Interviewer: The target is an ABM domain-containing protein from Pseudoalteromonas, with this sequence: MTISHNNVNFIAHITPKPEHYQDCINAIQEILPATHAEAGCLRFELYENENRTQLTLVERFIDQAAFDFHHQQAYTKQVFTLYQGWLAKAVDIIAIKPL

The starting minibinder has this sequence: MSPLEREIARLEEEALRLQARIVRFVIQWERAVARIAAAPTPALYRRERELSRRIMETLRQFFETNRQAREVKRRLAQ

Here is the predicted structure of the unmutated complex.
């Protein structure tokens, strides 16, 4: 695989309120199949920390247009709607790059 | 509270406001999509596109606010 200079990589840390931890997992897991089917999605993986207080998405898209396409999808927009009131704080988004 | 700590707090509060704004626009967008499904018109398609544009614009602002907050946190940790 050739690494593209235009790839968009980021990590999203999601901190649910404890009573909504599973709700956040379910909402994100629901969009995994559609997200993985996007032609421009190279990685979209959900993780949790050991004490189950924070979720982490590790994401890679072929370019900025692919990233924008993902965020324009109805299923992605729906996740943002569900997050209102479920999160202890705003999603923490970190741009990263491969070494 | 230091100036950097005040700036972090301001940026985190702004991120919460932007997240709430995205949700309000998405709710309106969902209503427009439902109306299109029931009875499409050119005006409904225009509204759907406008709402989608506003959502993306607000999302870009949210990402930038996150980036700024992380940079200030990095400076505070030095």
């Amino acid at each position: 695989m050739t690494i593209s200079h235009n790839n968009v990589n980021f990590i999203a840390h999601i901190t649910p309120k404890p009573e909504h931890y599973q709700d956040c997992i379910n909402a994100i897991q629901e969009i995994l199949p559609a997200t993985h089917a996007e032609a421009g999605c190279l990685r979209f993986e959900l993780y949790e920390n050991e004490n189950r207080t924070q979720l982490t998405l590790v994401e890679r898209f072929i370019d900025q247009a692919a990233f924008d396409f993902h965020h324009q999808q109805a299923y992605t927009k729906q996740v943002f709607t569900l997050y209102q009131g479920w999160l202890a704080k705003a999603v923490d988004i970190i741009a990263i790059k491969p070494l | 509270m230091s100036p950097l700590e005040r700036e972090i707090a301001r940026l985190e509060e702004e991120a919460l406001r932007l997240q709430a704004r995205i949700v309000r626009f998405v709710i309106q967008w969902e209503r427009a999509v439902a109306r299109i499904a029931a009875a499409p018109t050119p005006a409904l398609y225009r509204r759907e596109r406008e709402l989608s544009r506003r959502i993306m614009e607000t999302l870009r602002q949210f990402f930038e606010t996150n980036r700024q907050a992380r940079e200030v946190k990095r400076r505070l940790a030095q």

Designer: All the structures and binding effects we discuss are computed rather than measured.

Interviewer: What would you expect lysine in place of the binder's Trp29 to do to binding, if anything?

Designer: It is predicted to weaken it, so the starting design remains the current lead. Trp29, on the binder's first helix, rests against the target's Ala74 and Lys77. With lysine there, the binder cannot be placed reliably on the target. Plausibly, the substitution removes a broad packing surface while bringing a positive charge up to Lys77.

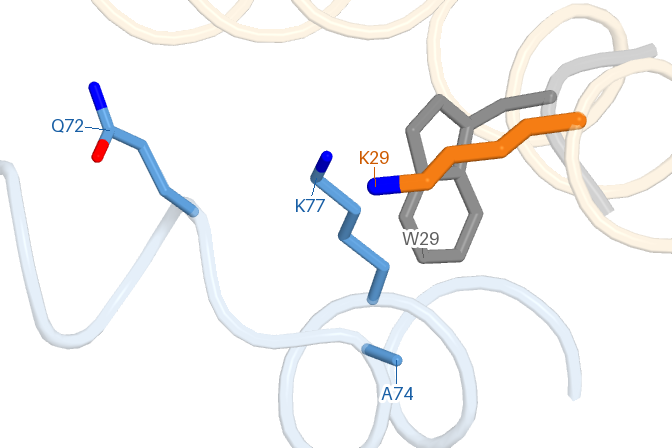
Lysine (orange) in place of the binder's Trp29 (gray), with the target's Gln72, Ala74 and Lys77 in blue. Only one of the repeated predictions is pictured each time, with dashes for its possible hydrogen bonds; the text goes by what most predictions agree on, which may be fewer bonds.

Interviewer: Does the design with valine in place of Ala32 bind less well than the current lead?

Designer: No, it is predicted to bind about as well. Neither side chain keeps contact with the target from this spot on the first helix, so the extra bulk seems to have nothing to act on. Alanine stays.

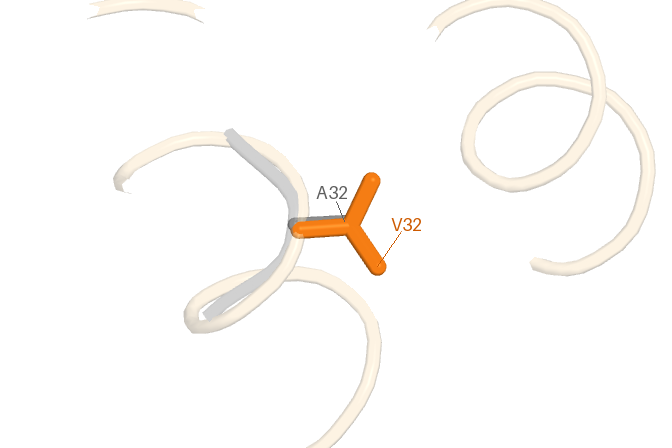
Valine in place of the binder's Ala32, with no target residue near enough to draw.

Interviewer: Does aspartate in place of Asn66 hurt or help binding?

Designer: It hurts in the prediction and is dropped. Asn66, on the binder's second helix, hydrogen-bonds to the backbone of the target's Ile93, whereas the aspartate design yields no dependable model of the complex. Aspartate has a similar shape, but its negative charge would sit near the target's Asp92, so repulsion is a likely cause.

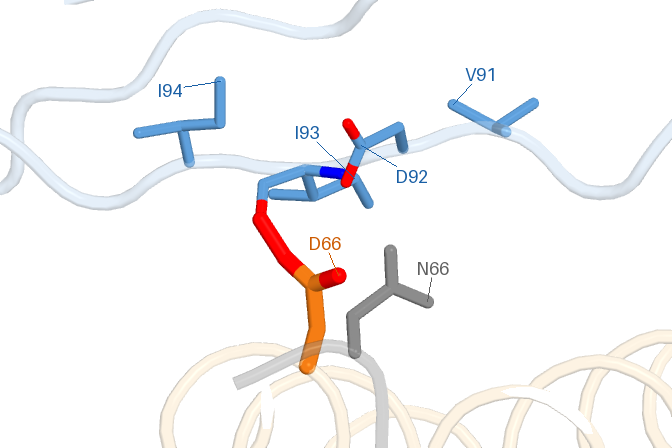
Aspartate in place of the binder's Asn66, with the target's Val91, Asp92, Ile93 and Ile94.

Interviewer: With glutamate in place of Ala15, is the binder tighter or looser than the current lead?

Designer: Neither; predicted affinity is about level, and alanine stays. Both residues only graze the target's Ala90 from the first helix. Elsewhere, the binder's Asn66 gains contact with the target's Asp92, while the binder's Ile22 and Phe62 lose the target's Phe80 and Val91, respectively, with no evident net effect.

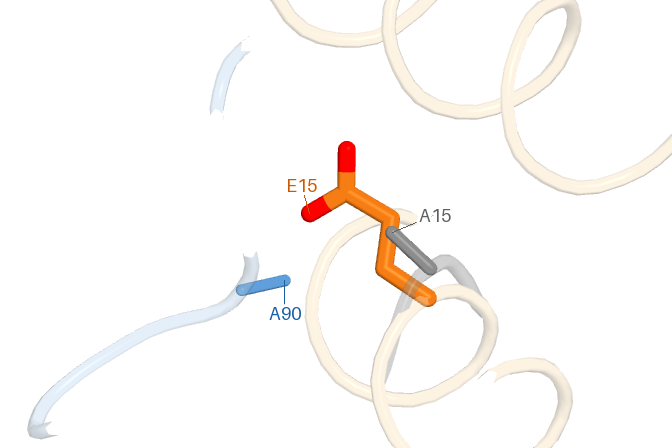
Glutamate in place of the binder's Ala15, with the target's Ala90.

Interviewer: Does aspartate in place of Ser52 strengthen or weaken the complex?

Designer: It greatly strengthens the modelled complex, and this design becomes the current lead. Ser52, on the second helix, hardly reaches the target's Lys77. Aspartate forms a salt bridge with that lysine and a hydrogen bond with the target's Gln72. The gain probably comes from giving these polar side chains a partner that is both negatively charged and a good hydrogen-bond acceptor.

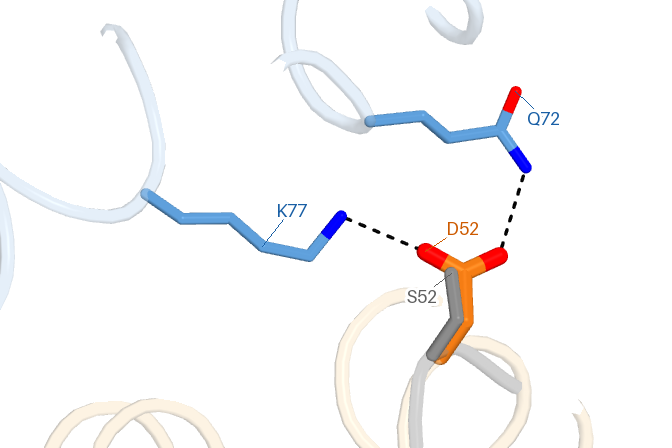
Aspartate in place of the binder's Ser52, with the target's Gln72 and Lys77.

Interviewer: Would isoleucine in place of Val26 make this binder worse or better?

Designer: Better, by prediction, so it is carried forward. Val26, on the first helix, lies against the target's Lys77 and Thr81. Isoleucine keeps only Lys77, and the binder's Ile22 loses the target's Phe80. The larger side chain may cover the lysine's hydrocarbon stem more snugly, but the contacts alone don't explain the gain.

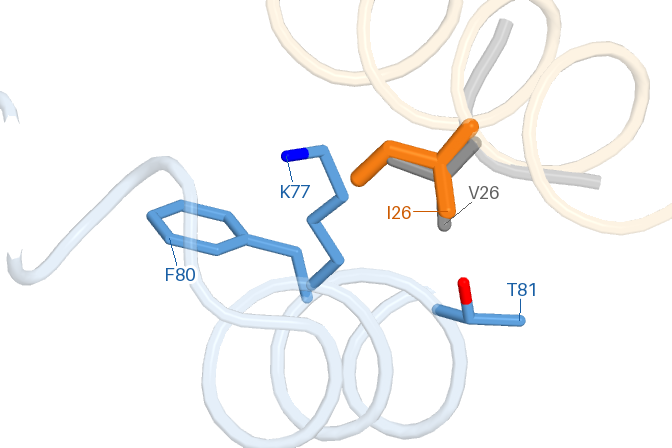
Isoleucine in place of the binder's Val26, with the target's Lys77, Phe80 and Thr81.

Interviewer: What do you expect from serine in place of Asn66?

Designer: Probably nothing; computed binding is about the same, and asparagine stays. Serine preserves the hydrogen bond to the backbone of the target's Ile93 and also nestles against that residue. The binder's Arg70 loses its own bond to that backbone, while its Leu59 and Phe63 pick up the target's Phe67 and Phe10, respectively. These shifts may cancel out.

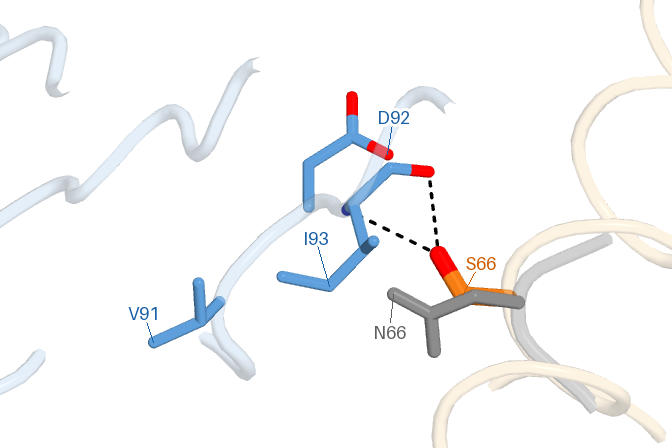
Serine in place of the binder's Asn66, with the target's Val91, Asp92 and Ile93.

Interviewer: Does the design with histidine in place of Asp52 bind less well than the current lead?

Designer: Yes, it is predicted to bind far less well, so aspartate stays. Asp52 engages the target's Gln72 and Lys77, but with histidine no convincing bound arrangement emerges. Histidine is bulkier and lacks the negative charge, so it presumably cannot replace the salt bridge.

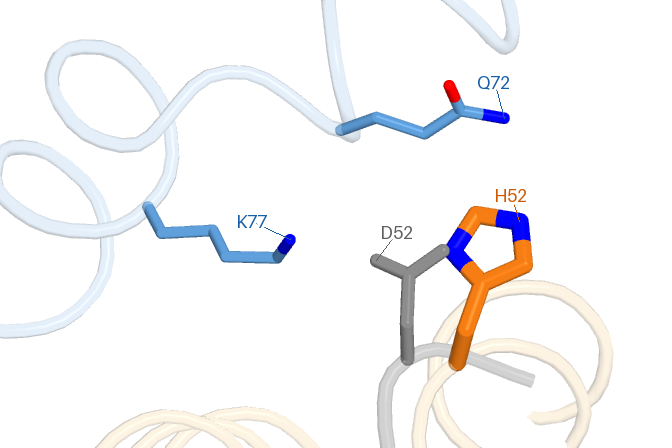
Histidine in place of the binder's Asp52, with the target's Gln72 and Lys77.

Interviewer: Tell me whether serine in place of Leu59 hurts or helps.

Designer: It hurts predicted binding badly and is not kept. Leu59, on the second helix, sits against the rings of the target's His71 and Phe80, while serine makes no lasting contact. The binder's Met56 also loses His71. Its Arg60 gains a salt bridge to the target's Asp68, and its Phe63 reaches the target's Phe10, without making up the loss. A small polar residue likely leaves a gap where leucine covers the rings.

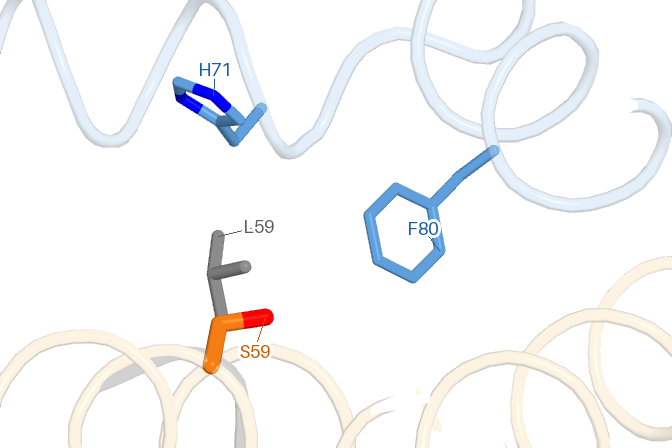
Serine in place of the binder's Leu59, with the target's His71 and Phe80.

Interviewer: Is the binder tighter or looser with glycine in place of Pro40?

Designer: Neither; computed affinity roughly matches the current lead, which stands. Glycine is much more flexible than proline, but this position lies in a binder loop, and neither residue has a stable contact with the target.

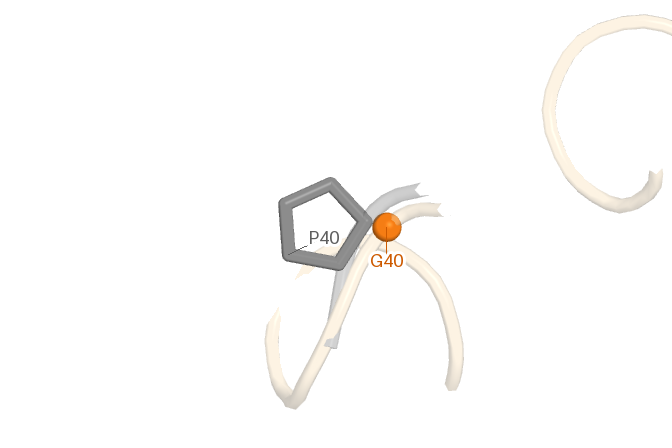
Glycine in place of the binder's Pro40, with no target residue close enough to show.

Interviewer: Does proline in place of Asp52 strengthen or weaken the complex?

Designer: It is predicted to weaken it severely and is set aside. The binder's position on the target becomes uncertain. Proline cannot reproduce aspartate's salt bridge to the target's Lys77 or its side-chain hydrogen bond to Gln72. Lacking a backbone amide hydrogen, it may also distort the second helix.

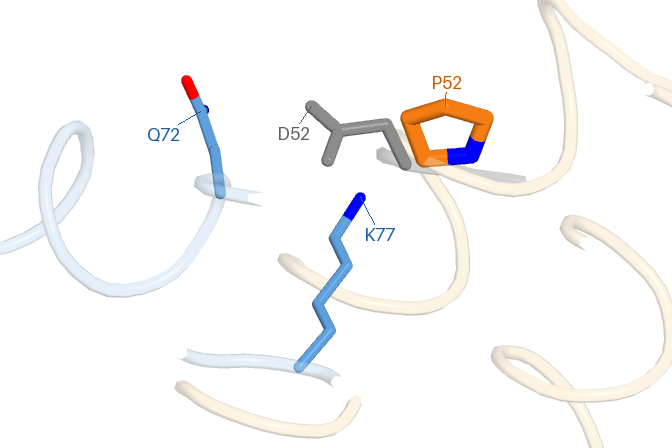
Proline in place of the binder's Asp52, with the target's Gln72 and Lys77.

Interviewer: Would phenylalanine in place of Arg70 make binding worse or better?

Designer: Neither, as modelled, so arginine stays. From the second helix, Arg70 forms a salt bridge with the target's Asp92, hydrogen-bonds to the Ile93 backbone and leans on Ile94. Phenylalanine retains only Ile94, and the binder's Phe62 loses the target's Ala90. New contacts may compensate: the binder's Leu59, Arg60 and Phe63 engage the target's Phe67, Asp68 and Phe10, respectively.

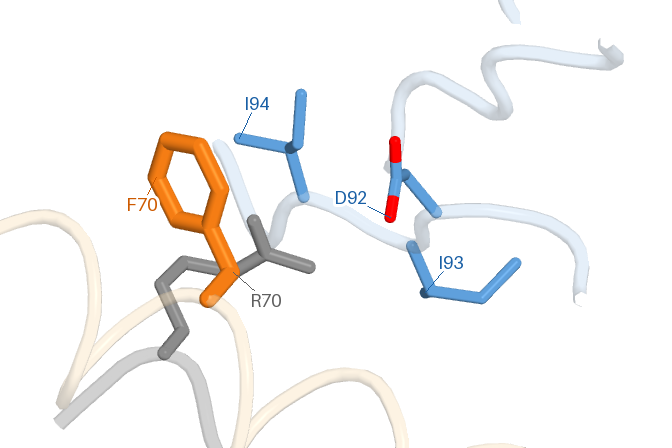
Phenylalanine in place of the binder's Arg70, with the target's Asp92, Ile93 and Ile94.

Interviewer: What would methionine in place of Phe63 do to binding, if anything?

Designer: It is expected to strengthen it, and this design becomes the current lead. Phe63, on the second helix, touches the target's Phe67 and Ile93. Methionine keeps those and adds the target's Phe10, while the binder's Asn66 gains a hydrogen bond to the backbone of the target's Val91. A flexible chain may fit this hydrophobic patch better than a rigid ring. Reaching Phe10 is unlikely to be the whole reason, since other designs do so without improving.

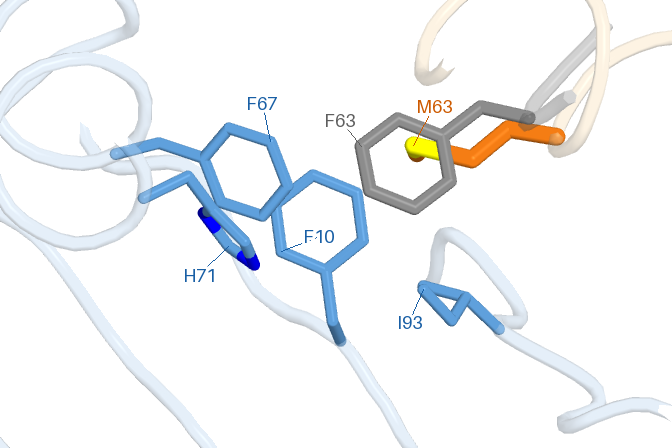
Methionine in place of the binder's Phe63, with the target's Phe10, Phe67, His71 and Ile93.

Interviewer: Does the design with phenylalanine in place of Leu59 bind less well than the current lead?

Designer: No, about equally well in the prediction, and leucine stays. Phenylalanine keeps leucine's contacts with the target's His71 and Phe80 and extends to Phe67 and Ile93. The site apparently has room for a larger hydrophobic residue, though touching more of the target brings no clear benefit.

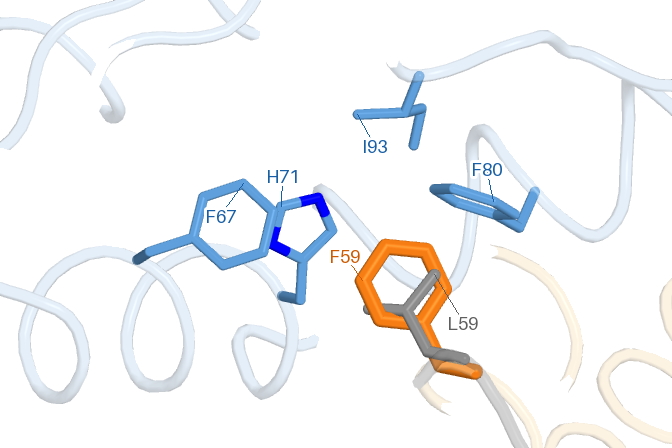
Phenylalanine in place of the binder's Leu59, with the target's Phe67, His71, Phe80 and Ile93.

Interviewer: Does leucine in place of Phe62 hurt or help?

Designer: It helps predicted binding and joins the current lead. Phe62, on the second helix, presses against the target's Ala90 and Val91, which leucine merely brushes. The binder's Leu59 gains the target's Phe67, but its Asp52 loses the hydrogen bond to the target's Gln72, and its Ile55 loses the target's Lys77. The binder's Lys73 also comes near the target's like-charged Lys89. These contacts don't account for the improvement; perhaps a smaller side chain eases crowding against the target's loop.

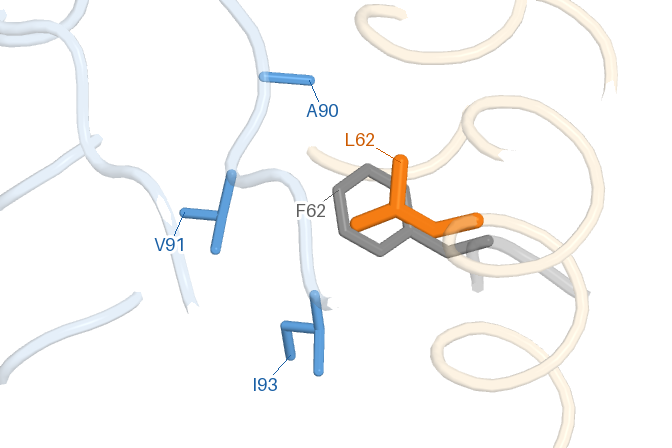
Leucine in place of the binder's Phe62, with the target's Ala90, Val91 and Ile93.

Interviewer: Is binding tighter or looser with phenylalanine in place of Tyr45?

Designer: Neither; modelled affinity is about the same, and tyrosine stays. The substitution removes a hydroxyl group at a position on the second helix where neither ring consistently meets the target.

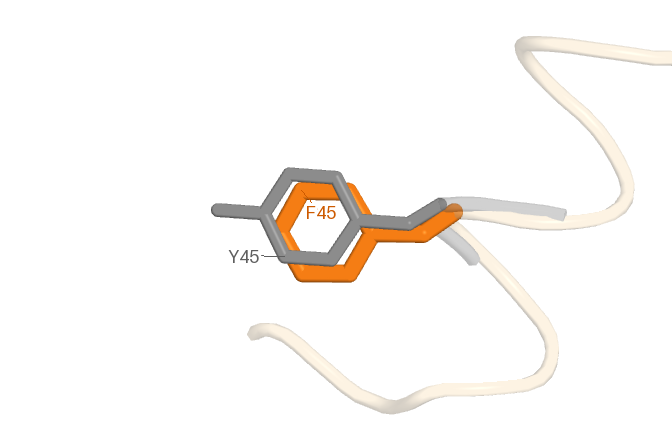
Phenylalanine in place of the binder's Tyr45, with no target residue within drawing range.

Interviewer: Does leucine in place of Asn66 strengthen or weaken the complex?

Designer: It is predicted to do neither, so asparagine remains. Leucine keeps the contact with the target's Asp92 but gives up the hydrogen bond to the Val91 backbone, which therefore seems dispensable here. That serine and leucine are both tolerated supports the idea that aspartate's problem at this position is its charge.

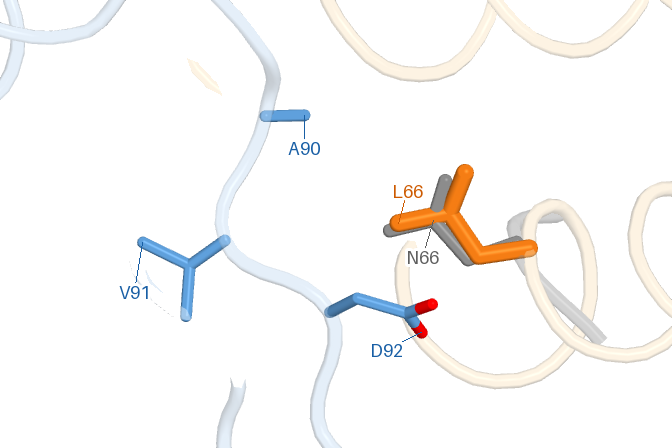
Leucine in place of the binder's Asn66, with the target's Ala90, Val91 and Asp92.

Interviewer: Would glutamate in place of Gln61 make this binder worse or better?

Designer: Neither, according to the prediction, and glutamine stays. Both residues lack a persistent target contact from this part of the second helix, so the new charge has no obvious partner there. The binder's Met63 loses touch with the target's Phe67 at no apparent cost.

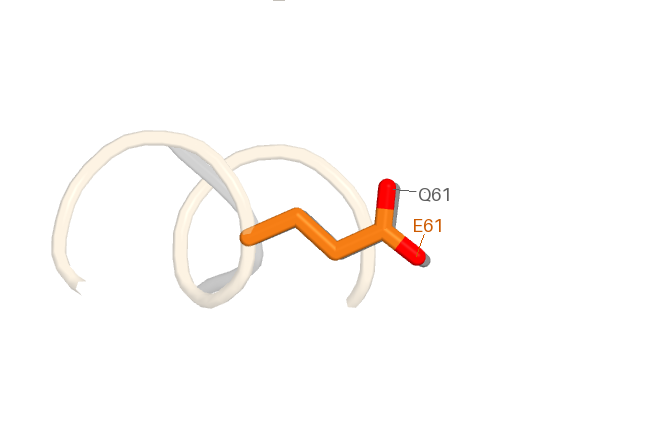
Glutamate in place of the binder's Gln61, with no target residue near enough to appear.

Interviewer: What would you expect lysine in place of Arg60 to do?

Designer: Probably nothing; predicted binding is about level, and arginine stays. Either residue forms a salt bridge from the second helix to the target's Asp68, suggesting that both positive side chains serve equally well.

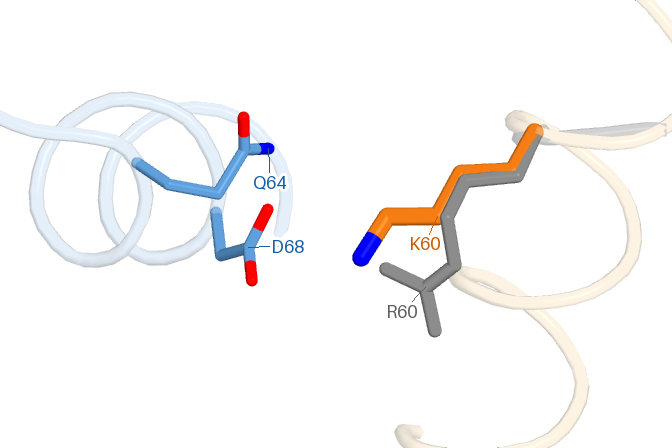
Lysine in place of the binder's Arg60, with the target's Gln64 and Asp68.

Interviewer: Which design is best overall?

Designer: The one with aspartate in place of Ser52, isoleucine in place of Val26, methionine in place of Phe63 and leucine in place of Phe62. It is predicted to bind far better than the starting design, and its interface is modelled with confidence.

Its sequence is: MSPLEREIARLEEEALRLQARIVRFIIQWERAVARIAAAPTPALYRRERELDRRIMETLRQLMETNRQAREVKRRLAQ

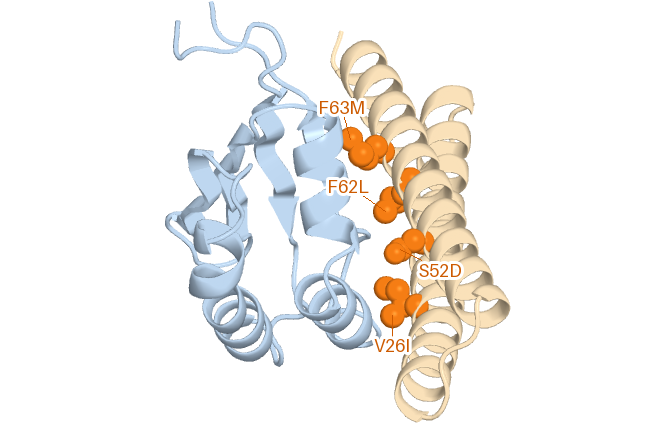
The whole final complex, with the target in pale blue, the binder in pale orange and the side chains that differ from the start as orange spheres.

Interviewer: What does this target want from a binder?

Designer: The predictions favor surrounding the target's Lys77, with aspartate at binder position 52 to pair with its charge, and isoleucine at 26 and tryptophan at 29 to lie alongside it. They also favor hydrophobic cover for the target's rings: leucine or phenylalanine at binder position 59 against His71 and Phe80, and methionine at 63 against Phe10, Phe67 and nearby Ile93. At binder position 62, beside the target's Ala90 and Val91, leucine is preferred to phenylalanine. The binder's Leu16, Gln19, Val23 and Met56 also line the interface, though no substitution tests them.

Other binder positions look more forgiving: 60 accepts arginine or lysine, 66 accepts asparagine, serine or leucine, and 70 accepts arginine or phenylalanine. Substitutions away from the interface make little predicted difference. The predictions argue against lysine at 29, histidine or proline at 52, a small polar residue such as serine at 59, and a negative charge at 66 beside the target's Asp92.